# Mutating a minibinder against a bacterial anti-sigma factor antagonist

The starting design was a 65-residue minibinder that laid two helices and their connecting loop against a bacterial anti-sigma factor antagonist. All structures and binding outcomes here were computed, and none was measured.

Target sequence: MENKLKVKVSLIDDKICVLTIFGELTIFSNDFDLFVKEVNAYMKMGIFRFILDLTNLNYIDSSGIGVIIRLATNASKHNTKIITICNNAQVLRIFSVSNIDKILKFVKSVNEGLEFYNNDQGVSQ

Starting binder: MSIEELKAKMEETQQKILAVNKKLFKLDYDDDEEWERLRKAQRPLDIIYHDLQQQLEKAIEEANQ

The two are predicted to dock like this:
């Protein structure tokens, strides 16, 4: 069976990680554990600003939600939120049932996410 | 199982999933050992939910014949 998960990673200014996720983010995805390891590695490097581009995500299970919760609690420790782009009604319903929609910041594009983090950093100069 | 029984078991499984989520929300972000333990608890729940979902789809399809 072909892998139904594809993840593109871009690290911007060594502090904002853009994760572009395609397909399904579940325990049945061949690269799920690799995805978890990569996300953990970025957090251990001190990255807490993540933009999740879920435009092409079709499904997520509770294990995928668990990774998002960990990203969100790490961001909350640093007084910010994880930024999410998602228009898929089924995925949004899963977020709502899982009670994570209120701990995420929803934007319409990656550029809006970058603007959010840049404005959030304006105090520090 | 009937459609009603499948929906009930899916709801029961969802409640177990939500209980794990509550523990994840309370977890220190750097407690890797407990996070991994919770991830291991999530895997069987995801398997069960997926299987019930497939059974429900089949039961609905058969009821429409």
């Amino acid at each position: 069976m072909e892998n139904k998960l594809k993840v593109k990673v871009s690290l911007i200014d060594d502090k904002i990680c853009v994760l572009t996720i395609f397909g399904e983010l579940t325990i049945f995805s061949n690269d799920f554990d690799l995805f978890v390891k990569e996300v953990n590695a970025y957090m251990k490097m001190g990255i807490f600003r993540f933009i999740l581009d879920l435009t092409n995500l079709n499904y997520i299970d509770s294990s995928g939600i668990g990774v998002i919760i960990r990203l969100a609690t790490n961001a909350s420790k640093h007084n910010t939120k994880i930024i999410t782009i998602c228009n898929n009604a089924q995925v949004l319903r899963i977020f709502s049932v899982s009670n994570i929609d209120k701990i995420l910041k929803f934007v319409k594009s990656v550029n809006e996410g970058l603007e959010f983090y840049n404005n959030d950093q304006g105090v520090s100069q | 199982m009937s459609i009603e029984e499948l929906k009930a078991k899916m709801e029961e499984t969802q409640q177990k999933i939500l209980a794990v989520n509550k523990k994840l929300f309370k977890l220190d972000y750097d407690d890797d050992e407990e996070w991994e333990r919770l991830r291991k608890a999530q895997r069987p729940l995801d398997i069960i939910y997926h299987d019930l979902q497939q059974q429900l789809e089949k039961a609905i399809e058969e009821a429409n014949q």

On the binder's first helix, Asn21, Leu24 and Phe25 gathered around target Ile69. On the second, Asp32 paired with target Lys44 and Arg70, while Trp35 lay against target Val36, Val67 and Arg70. Further along, binder Asp46 hydrogen-bonded to the backbone and side chains of target Ser62 and Ser63, close to the like charge of target Asp61.

## 1. Asp28 to Glu, Tyr29 to Arg

This variant looked like a worse binder than the starting design in the prediction. In the loop, Arg29 still met target Asn74 but lost tyrosine's contact with target Lys77 and the backbone hydrogen bond to target Arg70. Position 28 stayed peripheral, so the missing ring may have been the problem.

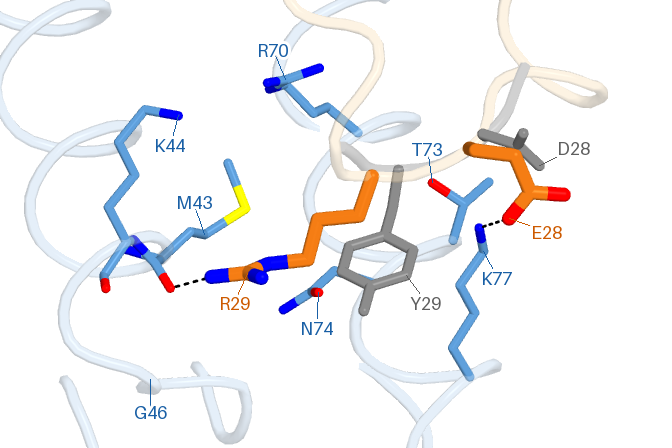
Tyr29 to Arg and Asp28 to Glu near target Arg70, Asn74 and Lys77, with old side chains gray, new ones orange and target residues blue. These views use one predicted model apiece and draw its polar contacts as dashes; the text goes by what most predictions agree on, which may be fewer bonds.

## 2. Gln42 to Met, Asp46 to Asn

These mutations were predicted to impair binding severely. Met42 touched target Ser62 without glutamine's hydrogen bond to its backbone. Asn46 removed the like charge near target Asp61 but lost the bond to the target's Ser63 backbone. Hydrogen bonding may have mattered more here than charge relief.

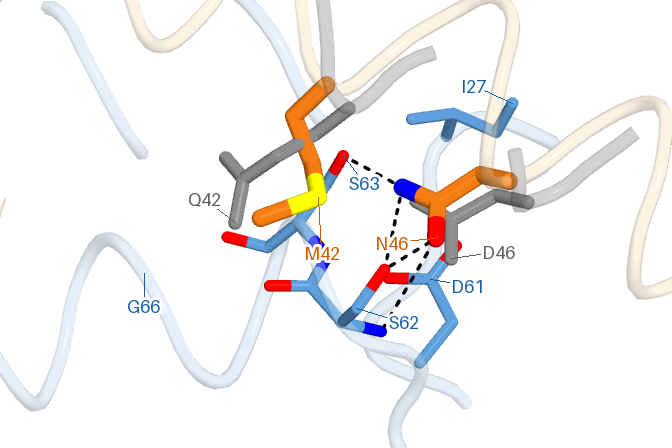
Asp46 to Asn and Gln42 to Met beside target Asp61, Ser62 and Ser63.

## 3. Leu18 to Phe, Asp46 to Val

With this pair, the binder was expected to hold the target far more loosely. No reliable placement emerged, so new contacts were unknown. Leu18 had rested on target Ser98, and valine's side chain could not offer Asp46's hydrogen bonds.

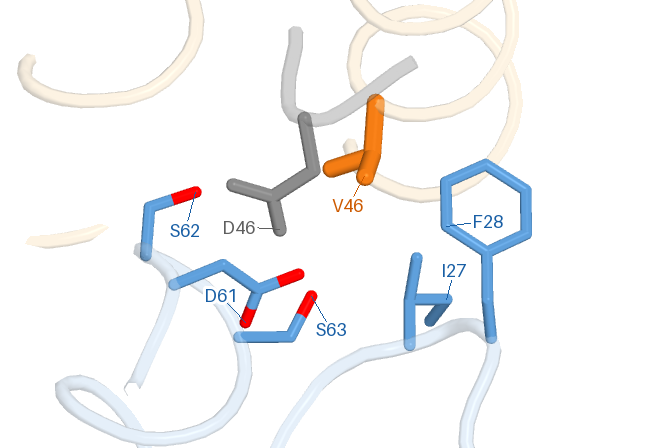
Asp46 to Val near target Ile27, Ser62 and Ser63.

## 4. Tyr29 to Trp, His50 to Arg

Together these mutations improved the predicted affinity, and the variant became the working design. Trp29 preserved tyrosine's contacts. Arg50 stayed against target Phe28 while adding a salt bridge to target Glu24 and a hydrogen bond to target Asn3. Its reach and charge plausibly helped, though neither mutation was tested alone.

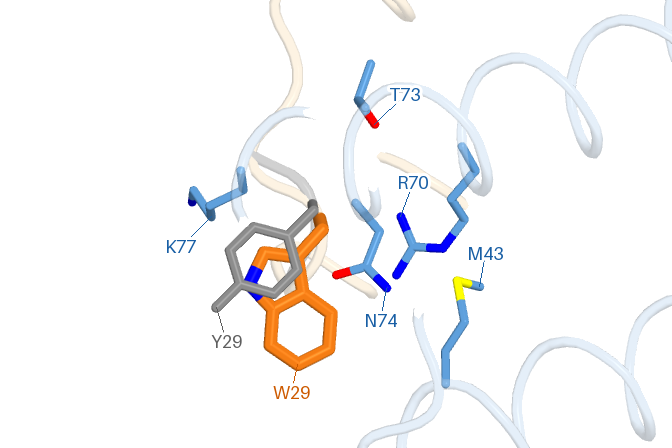
Tyr29 to Trp beside target Arg70, Asn74 and Lys77.

## 5. Gln42 to Asn, Arg50 to His

As modelled, this variant looked much worse than the working design. The shorter Asn42 lost the hydrogen bond to the target's Ser62 backbone. His50 kept target Phe28 but gave up target Glu24 and Asn3, so polar links disappeared at both sites.

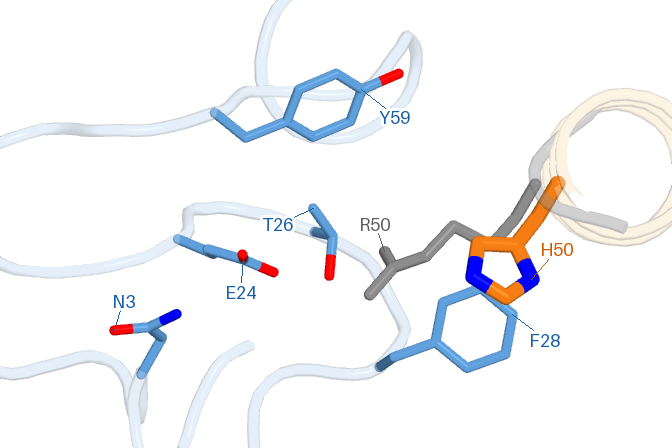
Arg50 to His near target Asn3, Glu24 and Phe28.

## 6. Asn21 to Tyr, Phe25 to Leu, Asp46 to Gln, Ile47 to Met

This set sharply impaired predicted binding and left the binder's position uncertain. It altered both the residue bonded to the target serines and those covering target Ile69, Ile100 and Ile27, so no single cause stood out.

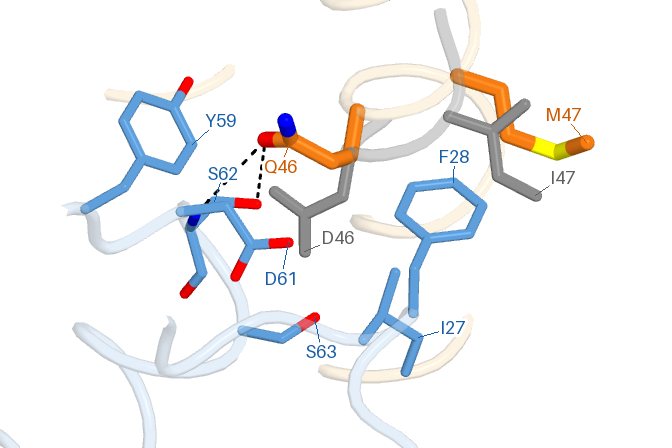
Asp46 to Gln and Ile47 to Met near target Ile27, Phe28 and Ser62.

## 7. Asp28 to Glu, Arg43 to Val

Here the binder was computed to bind far more loosely. Glu28 kept the salt bridge that Asp28 made to target Lys77 in the working design. Val43 still touched target Ile27 but could not pair with target Asp33. Binder Arg39 also lost target Val36, and binder Arg50 lost target Asn3, suggesting a wider disturbance.

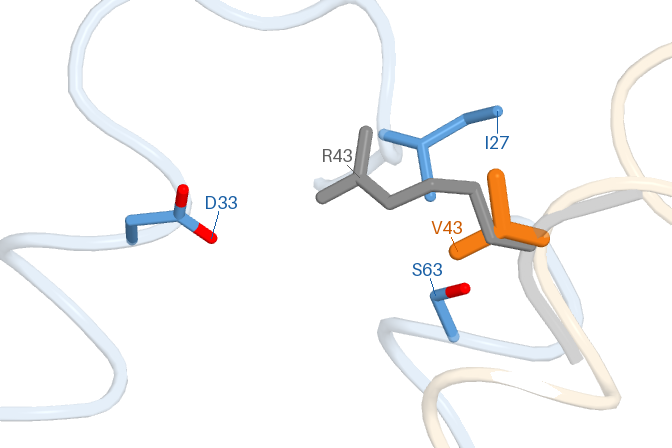
Arg43 to Val beside target Ile27 and Asp33.

## 8. Leu18 to Asn, Asp30 to Ala, Arg39 to Lys, Asp46 to Asn

Predicted affinity was badly compromised. Asn18 gained a hydrogen bond to the target's Val97 backbone, and position 30 remained marginal. However, Lys39 lost arginine's hold on target Asp33 and Val36, and Asn46 again missed the target's Ser63 backbone. Binder Gln42 and Arg43 also lost polar links, which new contacts from binder Trp29 apparently could not offset.

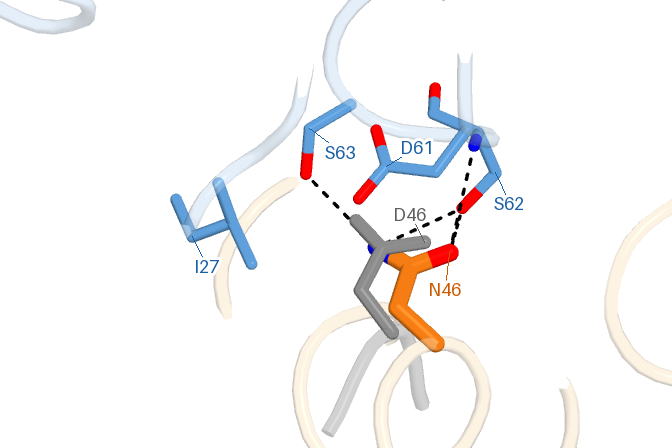
Asp46 to Asn beside target Asp61, Ser62 and Ser63.

## 9. Trp35 to Leu, Tyr49 to Ile

The computed variant looked like a worse binder than the working design. Trp35 had covered target Gly66, Val67 and Arg70, whereas leucine reached only the arginine, which lost its salt bridge to binder Asp32. Since Tyr49 had merely grazed target Tyr59, the smaller side chain at 35 seemed the likelier cause.

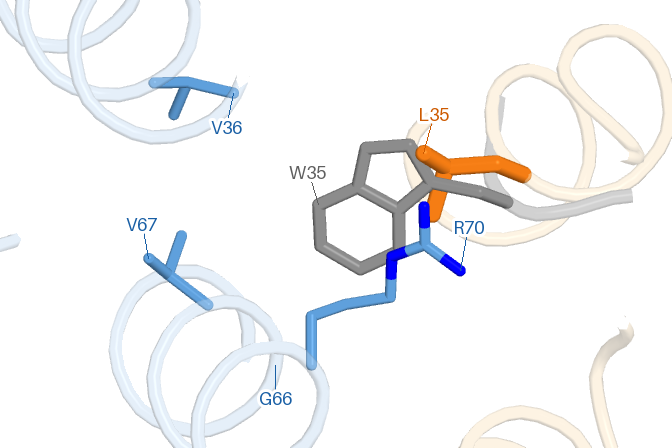
Trp35 to Leu near target Gly66, Val67 and Arg70.

## 10. Asn21 to Thr, Trp29 to Tyr, Trp35 to Phe, Arg50 to His

These mutations made little difference to predicted binding and were not kept. Phe35 fitted against target Val36, Val67 and Arg70, and Tyr29 preserved the loop contacts. Thr21 eased away from target Ile69, and His50 lost target Glu24 and Asn3. Either those losses were cheap or other changes compensated, which cast suspicion on Asn42 in variant 5.

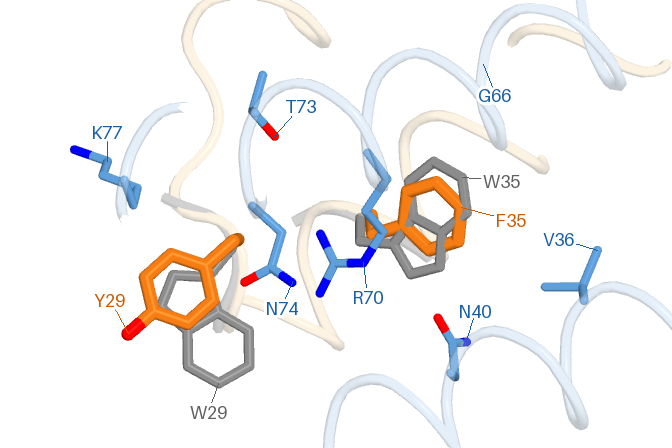
Trp35 to Phe and Trp29 to Tyr near target Val36, Arg70 and Asn74.

## 11. Gln14 to Tyr, Gln42 to Asn, Ile47 to Met, Arg50 to Lys

This binder was predicted to hold the target much more loosely, with no dependable arrangement to inspect. Shortening Gln42 had earlier cost its bond to target Ser62, but the other mutations could also have contributed.

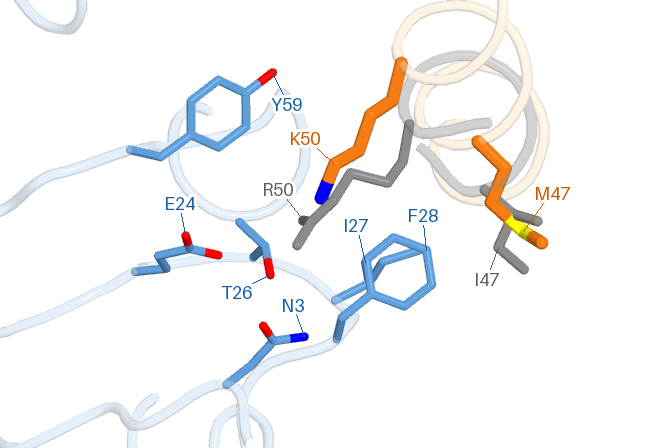
Arg50 to Lys and Ile47 to Met near target Glu24, Ile27 and Phe28.

## 12. Leu18 to Glu, Asn21 to Asp, Asp46 to Thr, Gln53 to Asp

Introduced together, these greatly reduced the computed affinity, and the binder could not be placed reliably. Possible causes included losing Asp46's bonds to the target serines and putting a charge where Asn21 had met the target's hydrophobic Ile69.

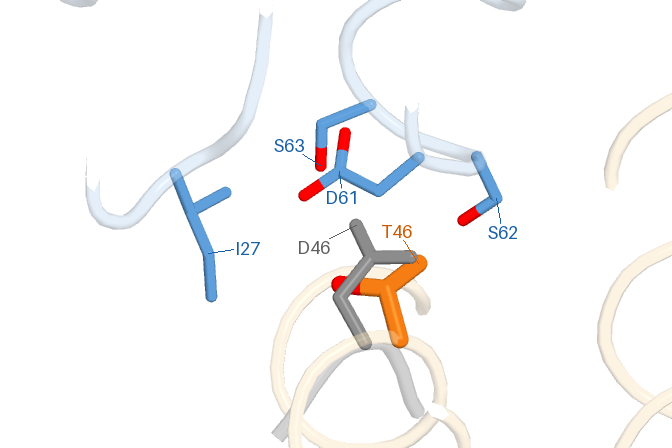
Asp46 to Thr near target Ser62 and Ser63, with the variant laid onto the earlier design's pose.

## 13. Gln14 to Arg, Leu24 to Tyr, Asp28 to Asn, Gln53 to His

This variant looked like a far poorer binder in the prediction. Tyr24 added contact with target Gly66, but Arg14 scarcely reached target Val97, where glutamine had rested. Neutral Asn28 lost the salt bridge to target Lys77, and His53 lost glutamine's hydrogen bond to target Tyr59. These scattered losses may have added up.

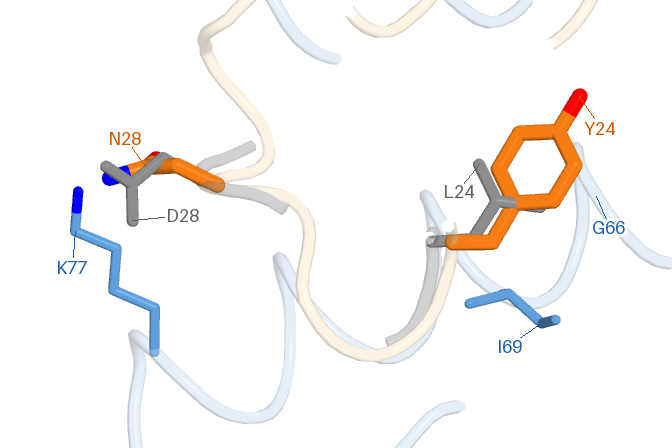
Leu24 to Tyr and Asp28 to Asn near target Gly66, Ile69 and Lys77.

## 14. Gln15 to Val, Leu18 to Asn, Glu34 to Gly, Trp35 to Phe

These mutations were predicted to improve binding, and all entered the working design. Asn18 traded contact with target Ser98 for a hydrogen bond to the target's Val97 backbone. Phe35 exchanged target Gly66 for the hydrophobic Val36, and binder Trp29 gained target Met43. Positions 15 and 34 made no lasting target contact, and binder Arg43 lost target Ile27 and Asp33. Asn18 and Phe35 were plausible contributors, but neither was isolated.

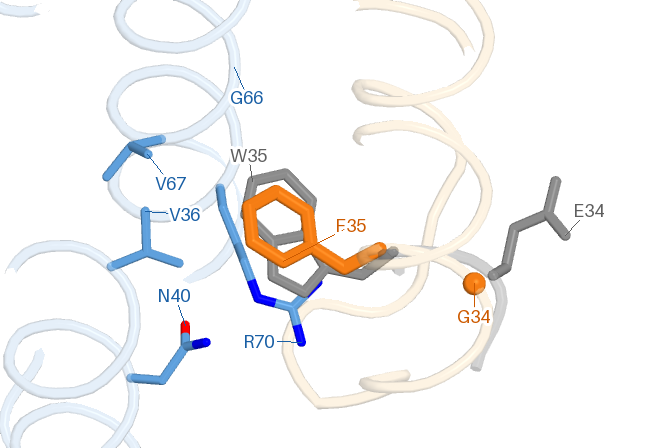
Trp35 to Phe and Glu34 to Gly, with target Val36, Val67 and Arg70.

## 15. Leu24 to Val, Asp30 to Leu, Phe35 to Tyr, Arg50 to Gln

Much looser binding was predicted for this combination. Tyr35 lost target Val36 and Val67, perhaps because its hydroxyl suited that greasy patch poorly. Gln50 lost the salt bridge to target Glu24. Val24 gained target Gly66 and Arg70, but binder Phe25 slipped off target Ile100, and Leu30 stayed clear of the target.

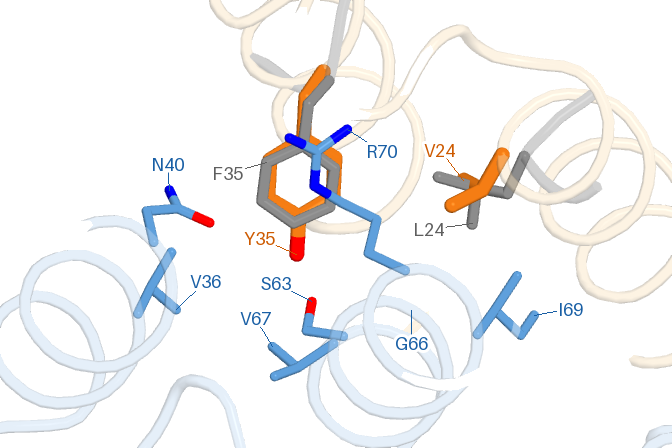
Phe35 to Tyr and Leu24 to Val near target Val36, Val67 and Ile69.

## 16. Leu24 to Gln, Asp46 to Lys

The expected affinity fell steeply, and no trustworthy placement emerged. Glutamine made a contact with target Ile69 more polar, while the long, positive lysine probably could not replace aspartate as a hydrogen-bond acceptor at the target serines.

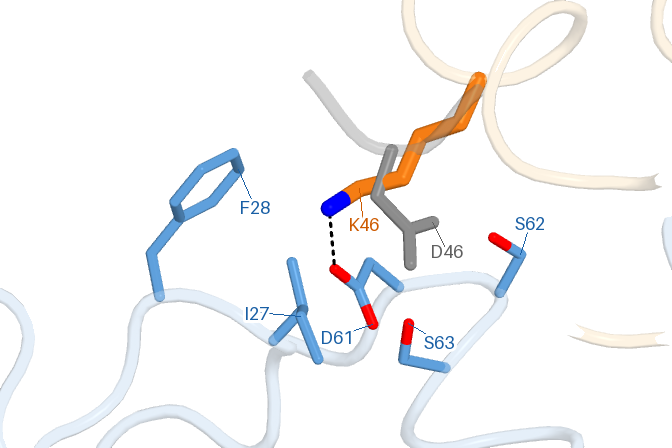
Asp46 to Lys near target Asp61, Ser62 and Ser63.

## The final design and what the target wants

Variant 14 was the best design, predicted to bind far better than the start. It carried Gln15 to Val, Leu18 to Asn, Tyr29 to Trp, Glu34 to Gly, Trp35 to Phe and His50 to Arg.

Final binder: MSIEELKAKMEETQVKINAVNKKLFKLDWDDDEGFERLRKAQRPLDIIYRDLQQQLEKAIEEANQ

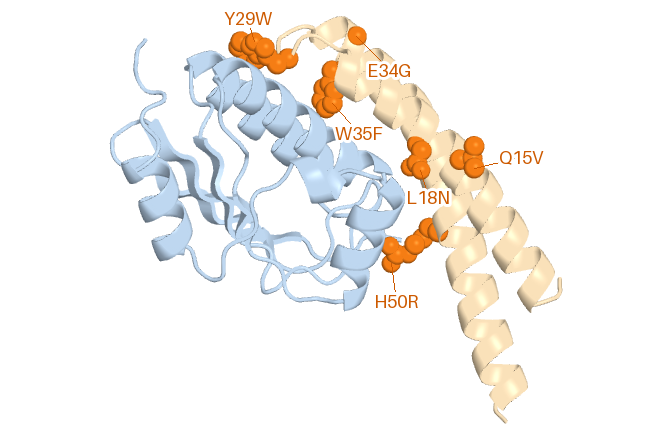
The final complex, with the target pale blue, the binder pale orange and side chains that differ from the start as orange spheres.

The predictions most consistently favored binder Asp46 and Gln42, hydrogen-bonded at the target's Ser62 and Ser63 site. Every variant replacing either fared far worse, though always alongside other mutations.

They also favored hydrophobic Leu24 and Phe25 against target Ile69, an aromatic ring at binder position 29, and Phe or Trp at 35 beside target Val67 and Arg70. Around these, binder Asp32 paired with target Lys44 and Arg70, and binder Arg39 with target Asp33. Binder Arg50, reaching target Glu24, and binder Asn18, reaching the target's Val97 backbone, accompanied gains without proving essential.

The predictions argued against Leu or Tyr at binder position 35, shedding several polar links at once, and replacing binder Asp46, despite the like charge of target Asp61 beside it.